Scientist: How does a nanobody grip a surface where greasy strands lie beside loops crowded with acidic side chains? Our target is an arthropod PH domain-containing protein, possibly just one domain of it.

Target sequence: MAIEAMEGPLCKWTNVMKGWQYRWFVLDDNAGLLSYYTSKEKMIKGDRRGCVRLKGAVIGIDDEDDSTFTITVDGKMFHFQVECQLSLNS

Starting nanobody: QVQLQESGGGLVQAGGSLRLSCTVSGRTRRASTLGWFRQAAGKGREFVAAMQGGGAWIYHTDSVKGRFTISKDSAKNTMYLQMNSLKPEDTAVYYCAHRRLPLIMTREEKYDNWGQGTQVTVSS

Predicted structure:
């Protein structure tokens, strides 16, 4: 039985005012759910910021920007980045 | 086309160390995954460790945590698996693998490209 429960940091686009925000993600492949928290500490406390359903989702990549990807599901598009400039500037 | 080549396998005494290398050729993305799997004789291929190509996600399977360390040298386009405190049960063919997506997965069918494998034998 293969159980896939992965976690780690990614940046998620929020809006033009806040821009890219660092989030701690938890991937539950069995449930088909990508949950995110404002920090690992919030994840431990169960204080979830949001989630993205992966069933029926389309993952998009950009040939011009190799650090970003998107997830489109239920008519919504979410933008992610594996390397976050904000963490380097802080 | 992504191509992968493992090296660094061999025979080592229990308690010893080896470092495996995986040289990656072809175009890869920072938003991708590189990983190590292993296959013992008569067994299925099992996940060992993985990392994002450019990001900070790293995951080691429980049986190797504290003993094995995945890393990369982006300038050489090479991924490594440092294996310390080796045990006879670590004996296997070790494969490096590439996944076009940055979400780390432990199931082999989620990976798109594979190396040919390198044998690691740990004697007691």
């Amino acid at each position: 039985m293969a159980i896939e429960a992965m976690e780690g940091p990614l940046c998620k686009w929020t809006n033009v005012m806040k821009g890219w925000q660092y989030r701690w993600f938890v991937l539950d492949d069995n449930a088909g759910l990508l949950s995110y928290y404002t920090s690992k500490e919030k994840m431990i406390k169960g204080d979830r910021r949001g989630c993205v359903r992966l069933k029926g989702a389309v993952i998009g990549i950009d040939d011009e920007d190799d650090s970003t990807f998107t997830i489109t599901v239920d008519g919504k598009m979410f933008h992610f980045q594996v390397e976050c400039q904000l963490s380097l500037n802080s | 086309q992504v191509q992968l080549q493992e090296s660094g396998g061999g025979l080592v005494q229990a308690g010893g160390s080896l470092r495996l290398s995986c040289t990656v050729s072809g175009r890869t993305r920072r938003a991708s995954t590189l990983g190590w799997f292993r296959q013992a004789a008569g067994k299925g291929r099992e996940f060992v460790a993985a990392m994002q190509g450019g990001g900070a996600w790293i995951y080691h399977t429980d049986s190797v945590k504290g003993r094995f360390t995945i890393s990369k040298d982006s300038a050489k386009n090479t991924m490594y698996l440092q294996m310390n405190s080796l045990k006879p049960e670590d004996t296997a063919v070790y494969y490096c693998a590439h996944r076009r997506l940055p979400l780390i997965m432990t199931r082999e069918e989620k990976y798109d490209n594979w190396g040919q494998g390198t044998q690691v034998t740990v004697s007691s």

Colleague: It has to cover nonpolar groups while leaving carboxylates with water or polar partners. Nothing here comes from an assay; the structures and all effects on binding are a model's predictions. Numbering runs sequentially along each chain, with no antibody scheme.

Scientist: Take the starting nanobody as the template, meaning the best design so far. Is R29H+R30Y+Y59L beneficial?

Colleague: No, it is predicted to be highly detrimental, and the mutant has no reliable pose. In the template, the two CDR1 arginines lie against the target's acidic loop, with R30 forming salt bridges to target D66 and E83, while Y59 rests on target M6. Losing positive charge may hurt, but the mutations can't be separated.

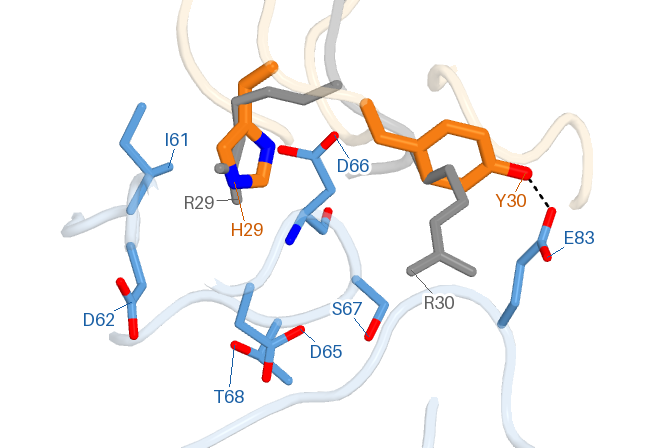
R29H and R30Y near target D62, D66 and E83, with old side chains in gray, new ones in orange and target residues in blue. Only one of the repeated predictions is pictured each time, with dashes for its possible hydrogen bonds; the text goes by what most predictions agree on, which may be fewer bonds.

Scientist: Does L34M+Q52W+K110E give the target a stronger partner?

Colleague: Yes, a stronger one by prediction, and it becomes the template. In CDR2, Q52 only grazes the target, whereas W52 sits against target L10, F69 and V82. A broad ring suits that nonpolar patch and is the likeliest cause, though unproven, since positions 34 and 110 change too, without lasting contacts. Binder R100 also gains a salt bridge to target D63.

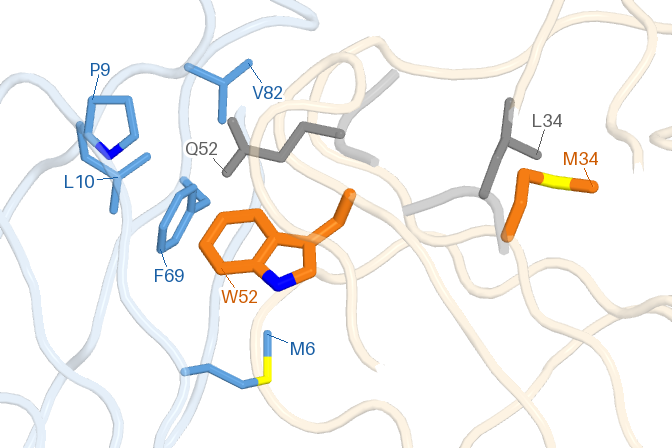
Q52W and L34M, shown with target L10, F69 and V82.

Scientist: Does M105R leave binding unchanged?

Colleague: No, predicted binding goes down. This CDR3 residue trades packing on target M6 for a salt bridge with target D29, and binder R100 loses its bridge to D63. The new ion pair apparently doesn't repay those losses in this template.

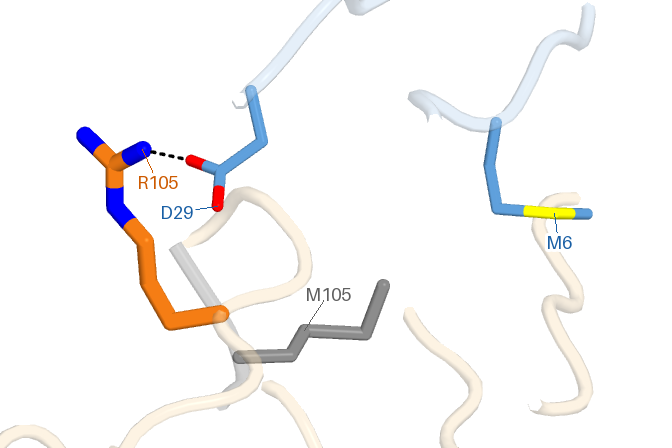
M105R beside target M6 and D29.

Scientist: Can Y59S+L103P+I104F be regarded as helpful?

Colleague: No, it is modelled as harmful. S59 still touches target M6 and hydrogen-bonds to target E4, and position 104 has no stable contact either way. L103 reaches target I59, F69 and I71, but proline keeps only I59, so thinner nonpolar packing may contribute.

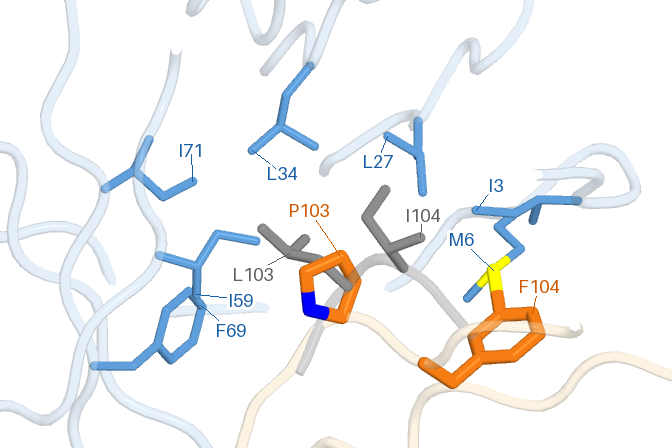
L103P and I104F, with target M6, I59, F69 and I71.

Scientist: Would G54R+W57F+L103V make a stronger partner than the template?

Colleague: No, a far weaker one is predicted. R54 gains a salt bridge with target E83 as binder R30 loses its own, and V103 swaps target I71 for L27. F57 gives up target M6 and the tryptophan's hydrogen bond to the backbone of target P9, having no ring NH to donate. Any of these could matter.

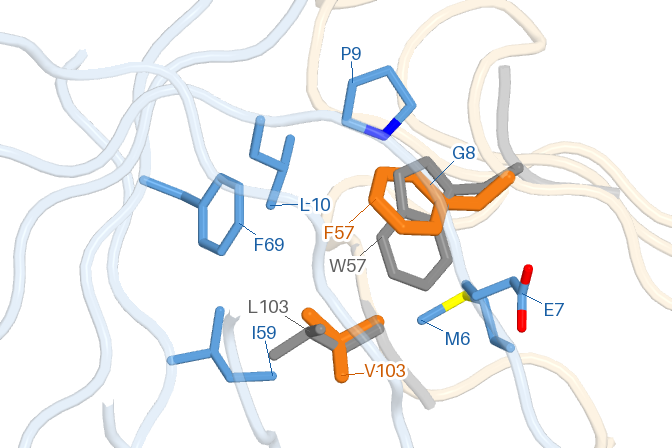
W57F and L103V near target M6, P9, L10, I59 and F69.

Scientist: Does binding stay the same with W52Y?

Colleague: No, computed binding falls. Tyrosine keeps target L10 and V82 but misses F69, and binder A31, L103 and M105 each lose a contact. The larger tryptophan seems to fill this patch better.

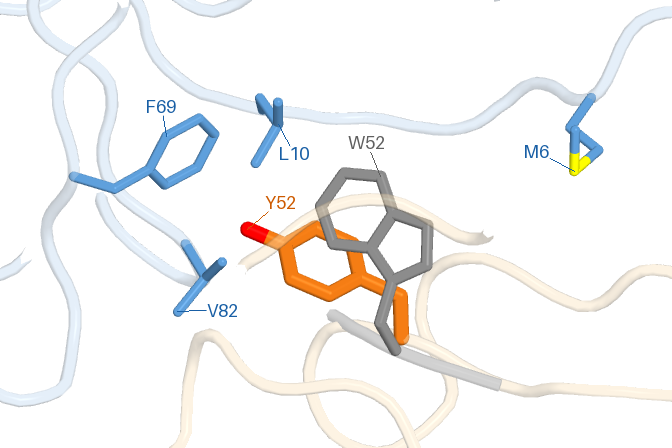
W52Y facing target L10, F69 and V82.

Scientist: Is G54V+Y59K+R107P good for engaging the target?

Colleague: No, it is predicted to be detrimental. V54 settles against target E83, but K59 only brushes the target's E4 and M6, where tyrosine packs. Position 107 has no lasting contact before or after. Binder W57 also loses its hydrogen bond to target P9, so the cost may be partly indirect.

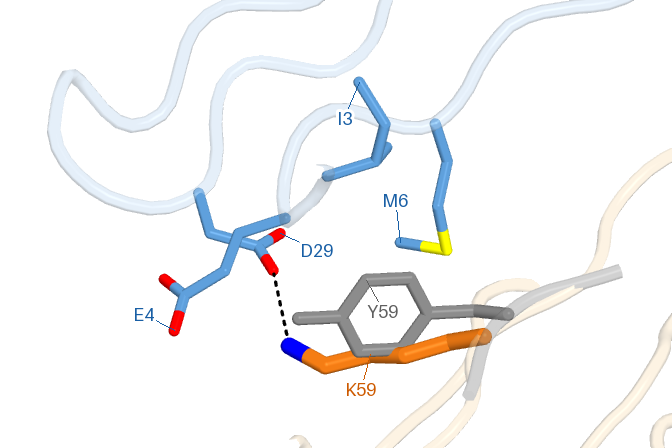
Y59K with target E4, M6 and D29.

Scientist: Does Y59D+I104Y offer a stronger partner?

Colleague: No, the prediction is about equivalent, so the template stays. D59 leaves target E4 and hardly meets M6, while Y104 picks up target I59. A loss and a gain may cancel, or both may be minor.

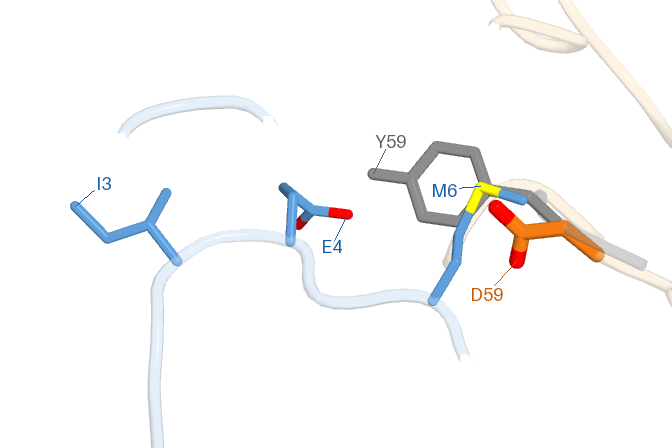
Y59D beside target I3, E4 and M6.

Scientist: Is binding unaffected by R27Y?

Colleague: No, predicted binding goes up, and this mutant is the new template. R27 in CDR1 only skims target D63, whereas tyrosine hydrogen-bonds to target D66. A well-placed neutral donor apparently beats a loosely held charge, even though binder R29 loses its bond to the target's D62 backbone and R100 its bridge to D63.

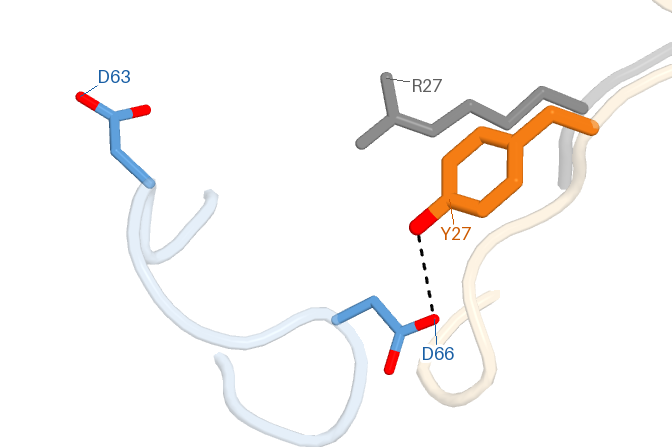
R27Y near target D63 and D66.

Scientist: Can W57R+L103G be called beneficial?

Colleague: No, it is predicted to be very damaging, with no dependable pose. In the template, W57 covers target M6, E7, G8, L10 and F25, and L103 touches target I59. Removing two nonpolar side chains together plausibly undermines the fit.

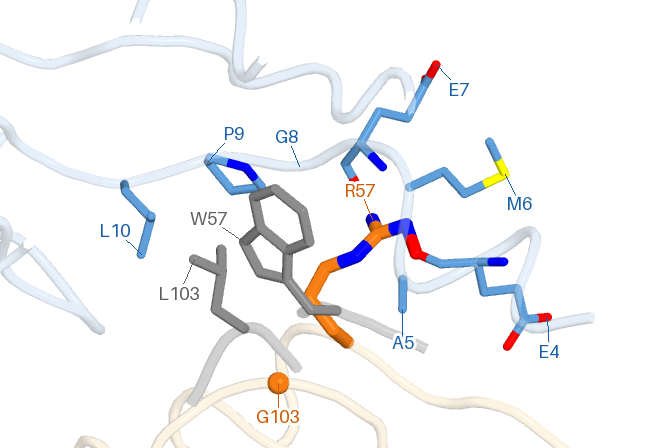
W57R and L103G, with target residues E4 through L10.

Scientist: Does the target get a stronger partner from T33P+M105R?

Colleague: Yes, a far stronger one by prediction, and it becomes the template. R105 bridges to target D29, where methionine by now has no stable contact. Position 33 makes no lasting contact either way, but proline restricts the backbone and may help shape CDR1. Binder R29 gains bonds to target D62 and D63, and G54's backbone bonds to target E83, although R30 loses its E83 bridge. M105R alone fared worse in an earlier template, so the gain may come from the proline, the pairing or the changed background.

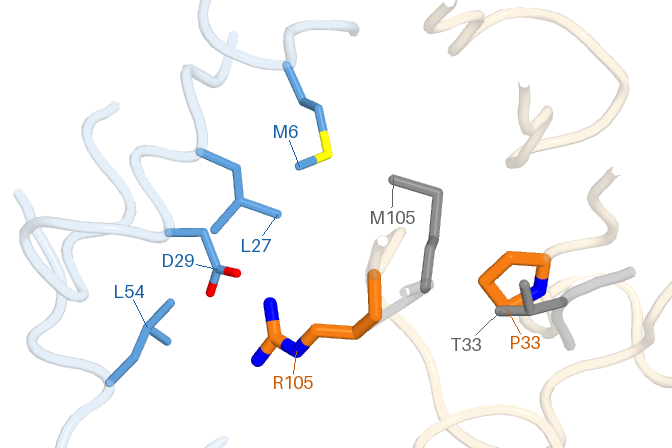
M105R and T33P, with target M6, L27, D29 and L54.

Scientist: Does R30L leave binding as it is?

Colleague: No, modelled binding drops. Leucine keeps the backbone hydrogen bond to target D66 and adds contact with V82, but cannot form a salt bridge. Binder R29 switches its bridge from target D63 to D66, and G54 loses its bond to E83. A positive charge seems better suited between these acids.

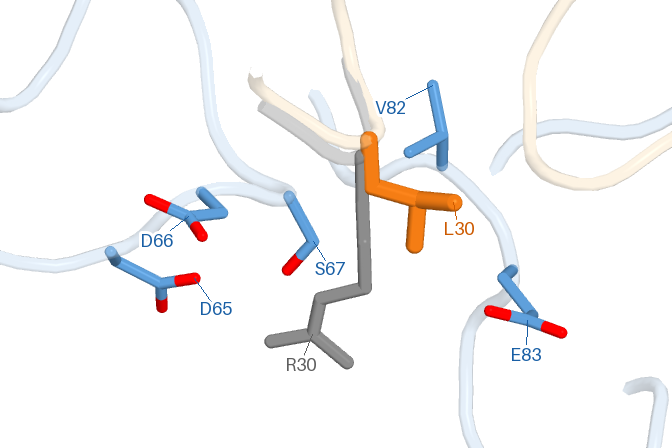
R30L among target D66, S67, V82 and E83.

Scientist: Is A56V+Y59T+R105F an advantage?

Colleague: No, it is a predicted disadvantage. V56 touches target P9 as alanine does, and T59 keeps target M6 but loses E4. F105 lies against target L27 and D29, replacing a salt bridge with packing. Binder R107 takes over that bridge, so the contacts don't single out a cause.

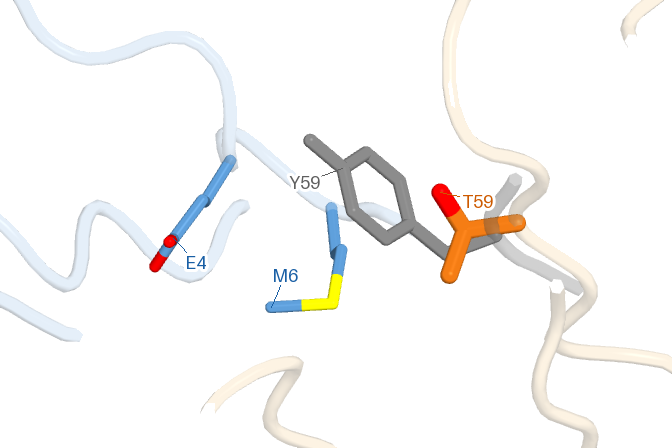
Y59T next to target E4 and M6.

Scientist: Would G54I+A56W+P102D be a stronger partner?

Colleague: No, it is expected to be much weaker, and its placement is uncertain. In the template, G54 bonds to target E83, A56 meets target P9, and P102 rests on target I59, I61 and F69. Added bulk may crowd CDR2, and aspartate would bring charge to a greasy patch, but neither explanation is tested alone.

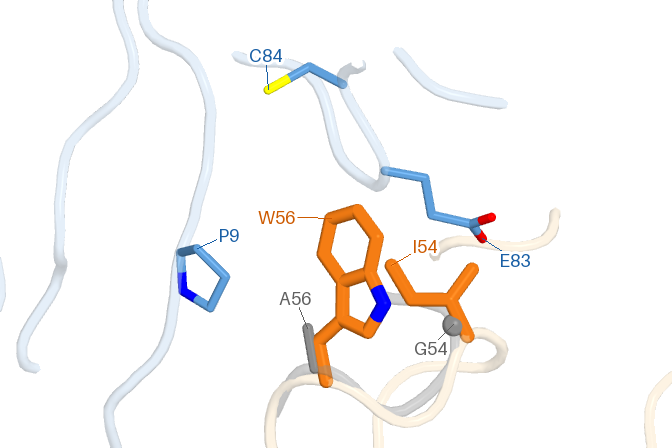
A56W and G54I near target P9, E83 and C84, with the mutant laid onto the template's pose.

Scientist: Does W57R by itself leave binding unchanged?

Colleague: No, predicted binding falls steeply. Arginine keeps the hydrogen bond to the target's P9 backbone and still touches G8, P9 and F25, but loses M6, E7 and L10. The hydrogen bond alone appears insufficient without the ring's broad surface.

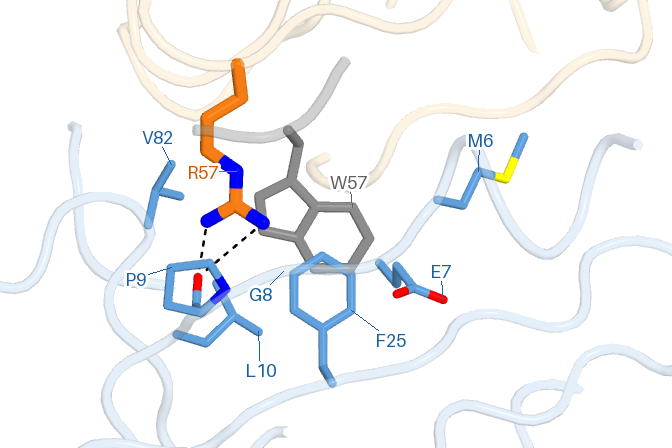
W57R with target M6 through L10, F25 and V82.

Scientist: Can R30V+L101I+P102M be counted as beneficial?

Colleague: No, it is predicted to be strongly detrimental, with no trustworthy pose. Valine cannot reproduce R30's salt bridge with target D66, and methionine replaces the rigid proline that sits on target I59, I61 and F69. L101 only grazes the target to begin with. How the loss divides among them is unknown.

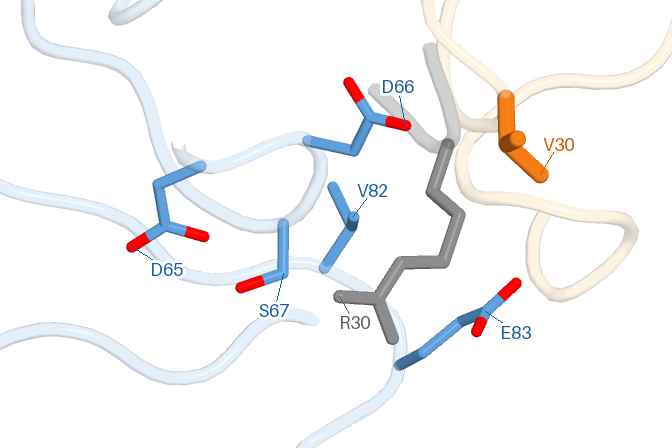
R30V near target D66, S67 and E83.

Scientist: Does W57I make a stronger partner than the template?

Colleague: No, a far weaker one is predicted. Isoleucine touches only target G8 and L10, losing M6, E7, F25 and P9, hydrogen bond included. Being nonpolar is evidently not enough here.

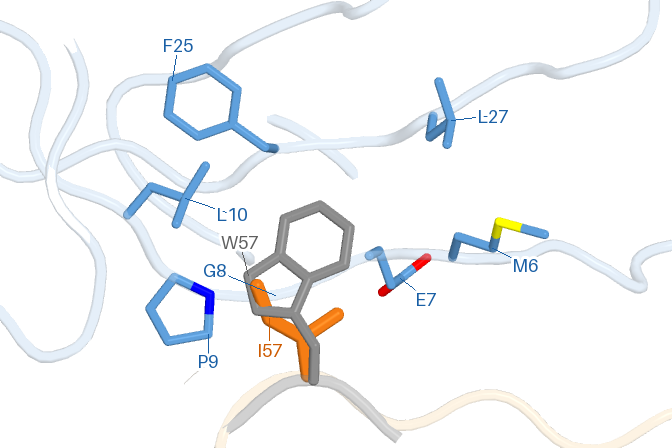
W57I with target M6 through L10, F25 and L27.

Scientist: Which design comes out best overall?

Colleague: The one carrying R27Y+T33P+L34M+Q52W+M105R+K110E. It is predicted to bind far better than the start, with a confidently modelled interface.

Final nanobody: QVQLQESGGGLVQAGGSLRLSCTVSGYTRRASPMGWFRQAAGKGREFVAAMWGGGAWIYHTDSVKGRFTISKDSAKNTMYLQMNSLKPEDTAVYYCAHRRLPLIRTREEEYDNWGQGTQVTVSS

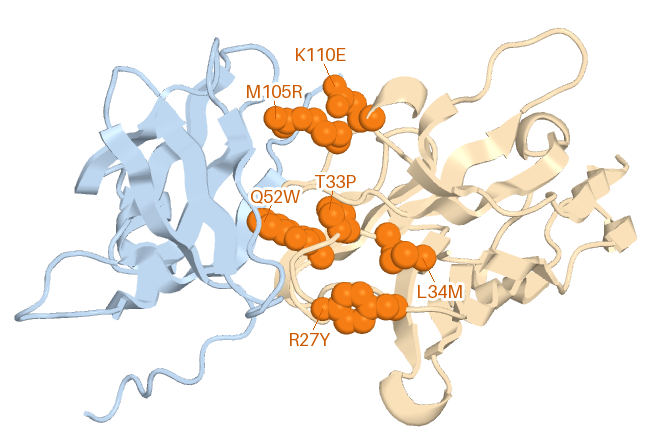
The final complex, with the target in pale blue, the nanobody in pale orange and side chains that differ from the start as orange spheres.

Scientist: So what does this target want from a binder?

Colleague: The predictions favor two tryptophans in CDR2: W57 spreads over target M6 through L10 and F25 and bonds to the P9 backbone, while W52 covers target L10, F69 and V82. In CDR3, P102 and L103 cover the nonpolar patch around target I59, though they are only ever changed alongside other residues.

For the target's acids, the predictions favor well-placed donors and positive charges: binder Y27 and R30 at D66, R29 at D62 and D63, and R105 at D29, the last in company with P33. They argue against shrinking either tryptophan, putting a charge at binder position 57 or making position 30 nonpolar. Bulk at binder positions 54 and 56 is suspect, on weaker evidence, and a new salt bridge is no sure gain when other contacts are lost to make it.